A largely helical surface that mixes acidic side chains with small and hydrophobic ones poses a double problem: a binder must cover the nonpolar patches while replacing the water that the charged groups lose. Here that surface belongs to a DUF3194 domain-containing protein, and the binder is a nanobody of 123 residues. All structures and effects on binding are computed predictions, not measurements.

Target sequence: MSTSDSTDEQADEPTDEEVVQTAAEAAEGLIFSRYKQSDVRDMDVTVSFEDGVLEVDVYLNAPEQDDGADPDEVADEAARTAREAVDDLFGE

Starting nanobody: EVQLVESGGGLVQPGGSLRLSCAASGFLFRYVVMSWVRQAPGKGLEWVATISADGKFTDYVDSVQGRFTISRDNAKKSLYLQMNSLRAEDTAVYYCARFLRSLGGSDDYTLKRGQGTLVTVSS

This is the structural model for those sequences.
């Protein structure tokens, strides 16, 4: 929670749309670092950013891979990656 | 603001080589899958190559496989296309591209690209 004075400084902050796009692209970028697009049977990335709260939900239906990749673990990693990207967008 | 700026195009003889560059800004390049697409005169857009965000996976259209190499430098926010053994049919405007997925639960993608760089392969 921030207590900083926020007057007059909005020109430098990401818009809600930029936050949502950043999160969604990062989640997708992680998924396609693990799977070819043709191997993903179904995927849904849901992002909301309301009142400064980011919610990321990743659904992934893809085959398990021989090297131990688990679609549920990749989906969790994608959601974490999305949150990291939003942190980076804000300069954290 | 988001910008993609392609460069490195030019006139080259068949069998020659060119290296295209794309400078990206206004988004977190290292998280984003990037592609090259091209448009030959009088034709539609053709996908050429894609590279994963971390650079580990690449894929190419059959007609350029073995001749073109896509690469990226995330520290420099740059995407590259090394084109070897160029042919007349490679003549096109080449675009650095990212595909943005619709956030409404749709499978639709919006193509975002720069203004392009012209490659002409001619004797």
């Amino acid at each position: 929670m921030s207590t900083s004075d926020s007057t007059d400084e909005q020109a430098d902050e990401p818009t809600d749309e930029e936050v949502v796009q950043t999160a969604a692209e990062a989640a997708e970028g992680l998924i396609f670092s693990r799977y070819k697009q043709s191997d993903v049977r179904d995927m849904d990335v849901t992002v909301s950013f309301e009142d400064g709260v980011l919610e990321v939900d990743v659904y992934l239906n893809a085959p398990e891979q021989d090297d131990g990749a688990d679609p549920d673990e990749v989906a969790d990693e994608a959601a974490r990656t999305a949150r990291e990207a939003v942190d980076d967008l804000f300069g954290e | 603001e988001v910008q993609l700026v392609e460069s490195g195009g030019g006139l080259v003889q068949p069998g020659g080589s060119l290296r295209l560059s794309c400078a990206a800004s206004g988004f977190l390049f290292r998280y984003v899958v990037m592609s090259w697409v091209r448009q030959a005169p009088g034709k539609g857009l053709e996908w050429v190559a894609t590279i994963s965000a971390d650079g580990k996976f690449t894929d190419y259209v059959d007609s350029v496989q073995g001749r073109f190499t896509i690469s990226r430098d995330n520290a420099k926010k740059s995407l590259y296309l090394q084109m070897n053994s160029l042919r007349a049919e490679d003549t096109a405007v080449y675009y650095c591209a990212r595909f943005l997925r619709s956030l409404g639960g749709s499978d639709d993608y919006t193509l975002k690209r720069g203004q392009g760089t012209l490659v002409t392969v001619s004797s």

Numbering is sequential along each chain and follows no antibody scheme. Each variant is built on, and compared with, the best design so far, called the template.

L28Y replaces a CDR1 leucine that rests against the target's Ala85, Asp88 and Leu89. Predicted affinity decreases sharply. No reliable bound arrangement emerges, perhaps because the larger ring does not fit against this helix.

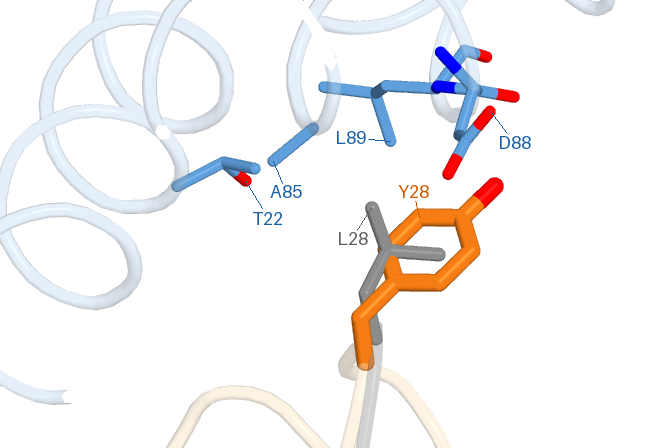
L28Y beside target Ala85, Asp88 and Leu89, with the old side chain gray, the new one orange and target residues blue. Dashes in these pictures mark polar contacts in a single prediction; the text goes by what most predictions agree on, which may be fewer bonds.

The next variant combines D54L, F57D, R98Y and D107Y. In the template, Asp54 touches target Ser33, Phe57 lies against target Arg34, Arg98 forms a salt bridge with target Glu25, and Asp107 has no stable partner. The combination is predicted to be very harmful. Its placement is uncertain, and the loss of the charge pair is only one possible cause.

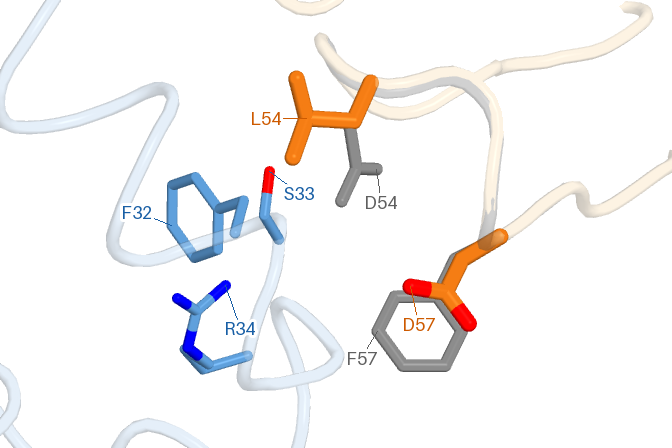
F57D and D54L, overlaid on the template's pose, near target Phe32, Ser33 and Arg34.

A53P alters a CDR2 alanine that only grazes target Gly29 and Ser33. This variant greatly outperforms the template in silico and takes its place. Pro53 settles against Gly29, whose lack of a side chain plausibly leaves room for the ring, and the nanobody shifts. In CDR3, Leu100 now reaches target Glu28, while Arg101 hydrogen-bonds to that glutamate through its backbone and lies against target Phe32. These gains appear to outweigh the loss of Leu103's contact with target Val20 and Tyr109's hydrogen bond to Glu28.

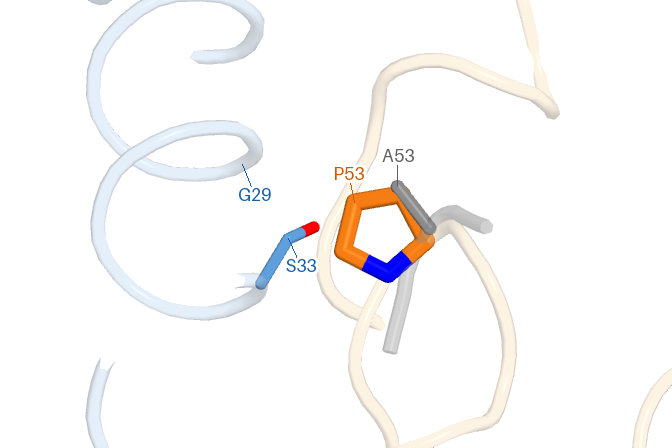
A53P with target Gly29 and Ser33.

F99Y adds a hydroxyl to a CDR3 ring that contacts target Gln37. The mutation is predicted to impair binding. Tyr99 hardly reaches Gln37, Leu100 leaves target Glu28, and Arg101 loses its hydrogen bonds to the target backbone at Gln37 and Val40. Accommodating the hydroxyl seems to disturb the loop in this template.

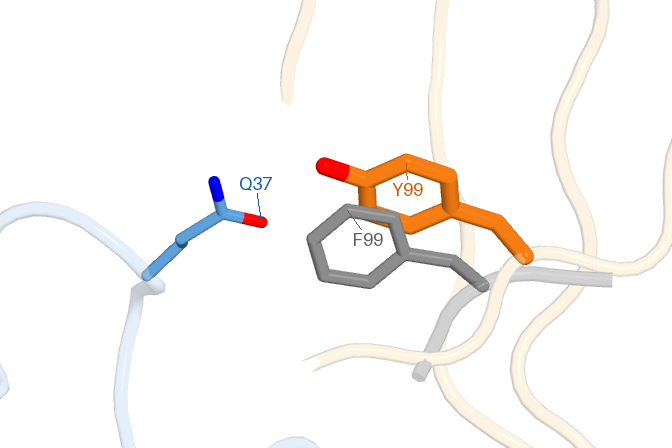
F99Y with target Gln37.

L100I moves the branch point of a side chain lying across target Ala24, Glu25 and Glu28. The variant is predicted to bind worse. Ile100 meets target Gln21 instead, and the nanobody repositions, gaining some contacts but loosening Arg101 from target Glu28, Phe32 and Gln37. Branching close to the backbone probably suits this loop less well.

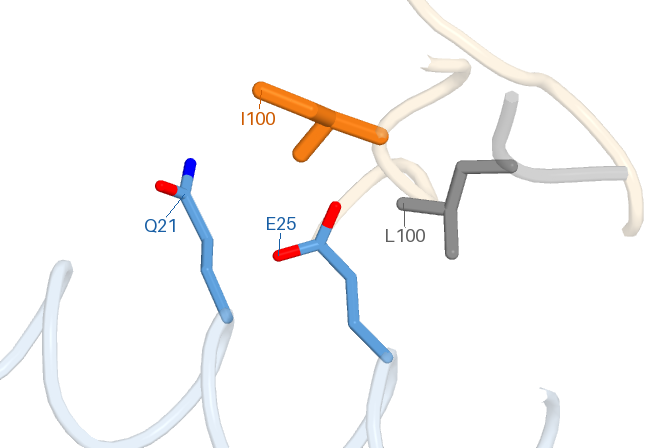
L100I near target Gln21 and Glu25, with the old binder overlaid on the new pose.

V32K, T50I, D54Q and F57E are introduced together. Beforehand, Val32 contacts target Glu25, Thr50 and Asp54 skim target Gln37 and Ser33 respectively, and Phe57 covers target Ser33, Arg34 and Lys36. A large decrease in predicted affinity follows. Although the new charges look complementary to the target, no credible complex forms in the model, and the cause cannot be assigned.

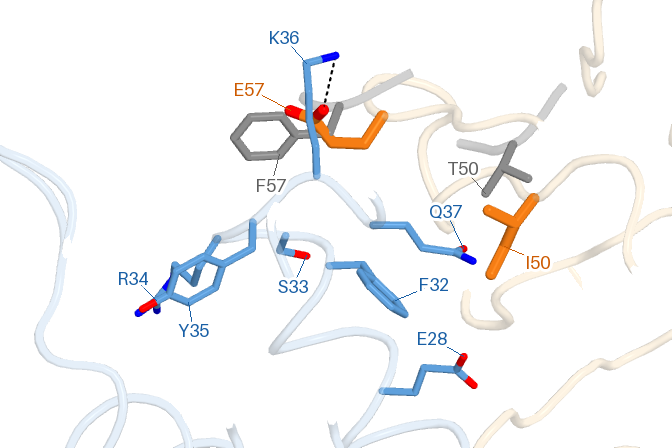
F57E and T50I with target Glu28 and the stretch from Phe32 to Gln37.

R101F removes an arginine that contacts target Phe32 and Val40, hydrogen-bonds to the target backbone at Gln37 and Val40, and bonds to Glu28 through its own backbone. It underperforms in silico. Phe101 keeps that backbone bond and touches target Glu28, Phe32 and Met43, but neighbouring Ser102 releases Glu28. The ring's packing apparently cannot replace arginine's hydrogen bonds to the target main chain.

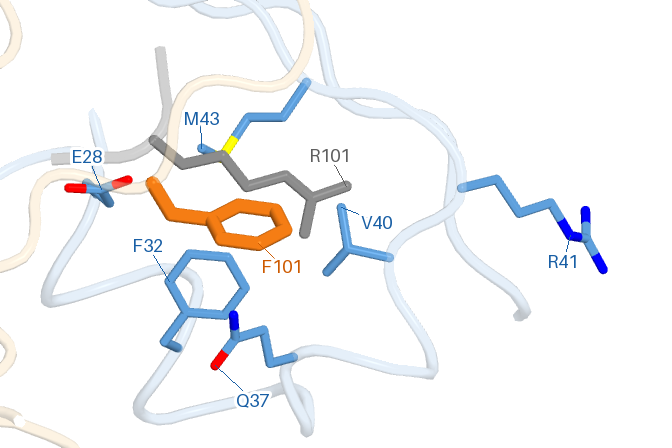
R101F among target Glu28, Phe32, Gln37, Val40 and Met43.

Another variant carries V33T, F57I, F99Y and D107E. In the template, Val33 touches target Phe32, Phe57 covers target Ser33, Arg34 and Lys36, Phe99 meets target Gln37, and Asp107 makes no lasting contact. The set is predicted to improve binding, and all four mutations enter the template. Ile57 extends its contacts to target Tyr35, Tyr99 lies against Phe32 and hydrogen-bonds to Gln37, and the binder's Thr50 closes in on Gln37. Thr33 only brushes the target, and Glu107 remains free. Since F99Y alone is predicted to be harmful, its effect may depend on context, with Thr33 perhaps making room at Phe32, but no single mutation can be credited.

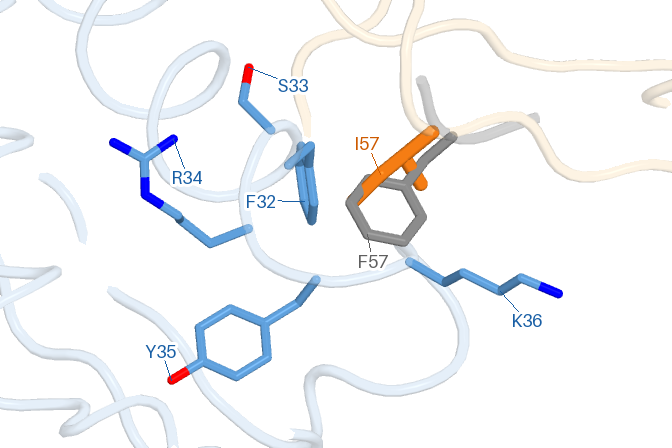
F57I with target Phe32 through Lys36.

R101M replaces the arginine, which now contacts target Phe32 and Met43 and still bonds to the target backbone at Gln37 and Val40. Predicted affinity decreases. Met101 retains Phe32 and its backbone bond to target Glu28, while Ser102 lets go of that glutamate. A long, flexible side chain seems insufficient without hydrogen-bond donors.

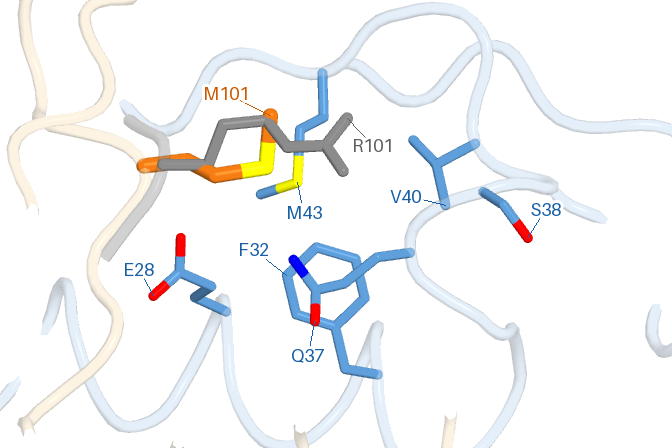
R101M among target Glu28, Phe32, Gln37, Val40 and Met43.

Y31A, S52T, P53L and S102G span all three binding loops. Tyr31 sits against target Ala26, Thr81 and Ala85 and hydrogen-bonds to Asp88; Ser52 and Pro53 touch target Ser33 and Gly29 respectively; and Ser102 bonds to target Glu28. The variant is predicted to bind far worse and has no dependable pose. Removing the tyrosine ring is a plausible contributor, though it is not tested alone.

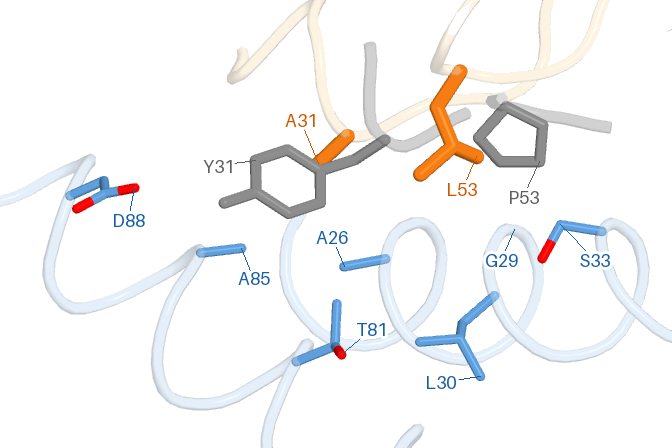
Y31A and P53L near target Ala26, Gly29, Thr81, Ala85 and Asp88.

R30K, Y31F, P53L and D54S change the arginine paired with target Asp88, the tyrosine bonded to that same aspartate, the proline on target Gly29 and the aspartate skimming target Ser33. Together they are predicted to impair binding severely. Lys30 keeps the salt bridge, Phe31 packs without the hydrogen bond, and Leu53 stays on Gly29 and adds a backbone bond to Ser33. The nanobody moves, however, drawing Thr50 off target Gln37 and Ile57 off target Tyr35 and Lys36. Locally reasonable contacts may thus carry a cost elsewhere.

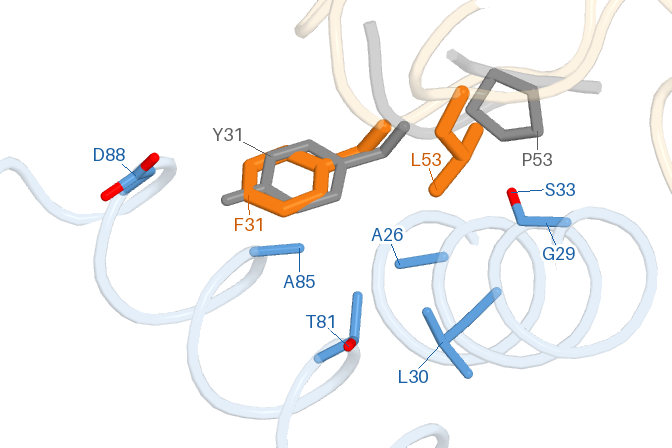
Y31F and P53L near target Ala26, Gly29, Ser33, Ala85 and Asp88.

Y31D, T33V, I57L and R101L come next. They affect Tyr31 at target Ala26, Thr81, Ala85 and Asp88, the lightly engaged Thr33, Ile57 along target Ser33 to Lys36, and Arg101 at target Phe32 and the nearby backbone. The variant underperforms by a wide margin in silico and cannot be placed reliably. Repulsion between Asp31 and target Asp88 may add to the loss of the arginine.

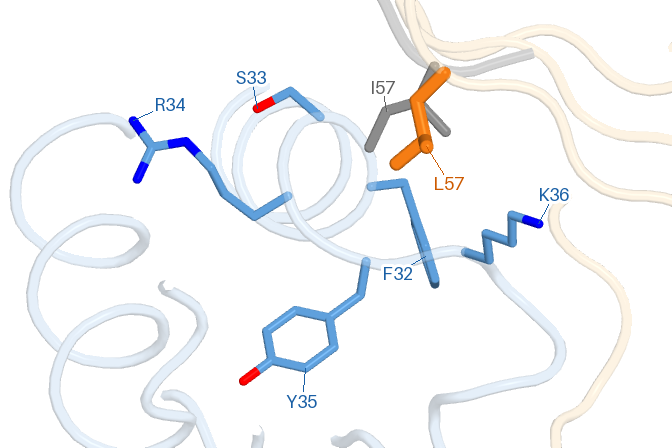
I57L with target Phe32 through Lys36.

Y31A, P53H, D59E and L100H alter the tyrosine by target Ala85 and Asp88, the proline on target Gly29, an aspartate at the edge of target Lys36 to Ser38, and the leucine across target Ala24, Glu25 and Glu28. Predicted affinity falls steeply. Without a trustworthy pose, the contacts cannot show which change is responsible.

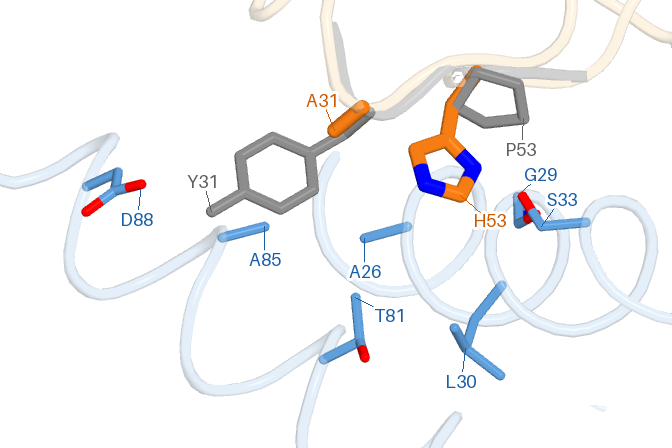
Y31A and P53H, overlaid on the template's pose, near target Ala26, Gly29, Ala85 and Asp88.

T50S removes a methyl group from the threonine that touches target Gln37. This is predicted to be harmful. Ser50 scarcely reaches Gln37, Ser52 leaves target Ser33, Arg101 leaves target Met43, and Ser102 loses its backbone bond to target Glu28. The methyl may help seat both CDR2 and CDR3.

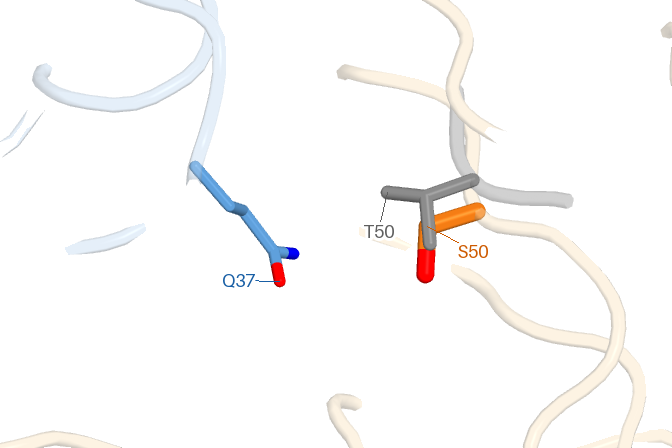
T50S with target Gln37.

S102N replaces a serine that bonds to target Glu28 through backbone and hydroxyl. The variant is predicted to bind worse. Asn102 finds no stable partner and Leu100 loses target Ala24, suggesting that the larger amide cannot reproduce serine's close fit to the carboxylate.

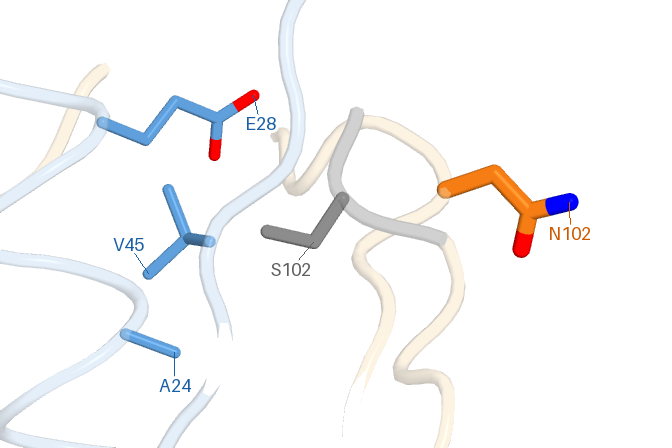
S102N with target Ala24, Glu28 and Val45.

R101G deletes the side chain that reaches target Phe32, Met43 and the backbone of Gln37 and Val40. In silico, it underperforms the template. Gly101 makes only glancing contact with Gln37, Thr50 leaves that residue, and Tyr99 trades its packing on Phe32 and Gln37 for target Glu28. Arginine probably helps position its neighbours as well as making its own bonds.

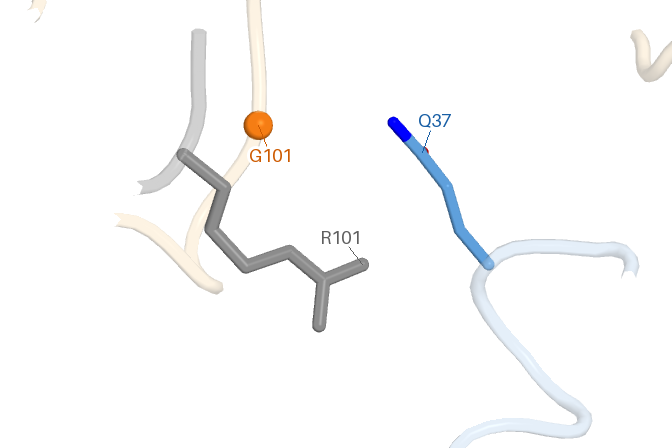
R101G near target Gln37, with the old binder overlaid on the new pose.

D54Y puts an aromatic ring where aspartate lightly touches target Ser33. The mutation is predicted to be strongly harmful. Tyr54 does lie against Ser33, Arg101 gains a salt bridge to target Glu28, and Leu103 reaches target Gln21. Yet Thr50 and Tyr99 lose their packing on target Gln37, and Tyr99 also leaves target Phe32. The bulky ring may displace more valuable contacts, although this does not fully explain the size of the loss.

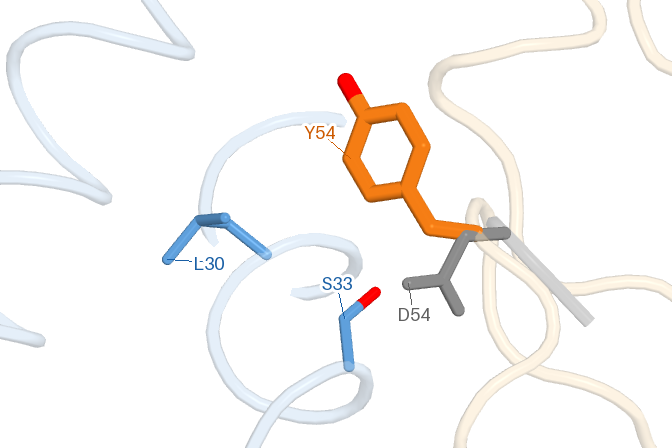
D54Y with target Leu30 and Ser33.

The best design overall carries A53P together with V33T, F57I, F99Y and D107E. It is predicted to bind far better than the starting nanobody, and its interface is modelled with confidence.

Final sequence: EVQLVESGGGLVQPGGSLRLSCAASGFLFRYVTMSWVRQAPGKGLEWVATISPDGKITDYVDSVQGRFTISRDNAKKSLYLQMNSLRAEDTAVYYCARYLRSLGGSEDYTLKRGQGTLVTVSS

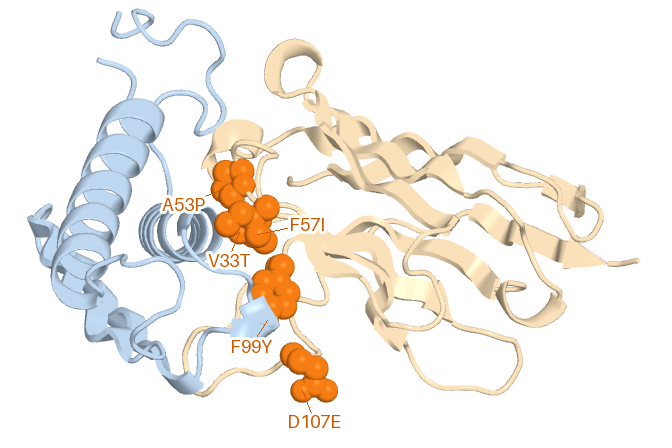
The final complex, with the target pale blue, the binder pale orange and side chains that differ from the start as orange spheres.

The predictions favor a binder that gives this target's acidic residues polar partners: Arg30 and Tyr31 for target Asp88, Arg98 for target Glu25, and Ser102 with the backbone of Arg101 for target Glu28. Nonpolar packing comes from Leu28 against target Ala85 and Leu89, Val32 and Leu100 around target Glu25, and Ile57 along target Ser33 to Lys36. A compact proline at binder position 53, facing target Gly29, gives the clearest single gain. Around target Phe32 and Gln37, the favored arrangement is Thr50, Tyr99 in the company of its accompanying mutations, and an arginine at 101 that both packs and bonds to the target backbone.

The predictions disfavor tyrosine at binder positions 28 and 54, isoleucine at 100, serine at 50, asparagine at 102, and residues without side-chain hydrogen-bond donors at 101. Tyr31 also seems worth keeping, although the evidence for it comes only from combined mutations.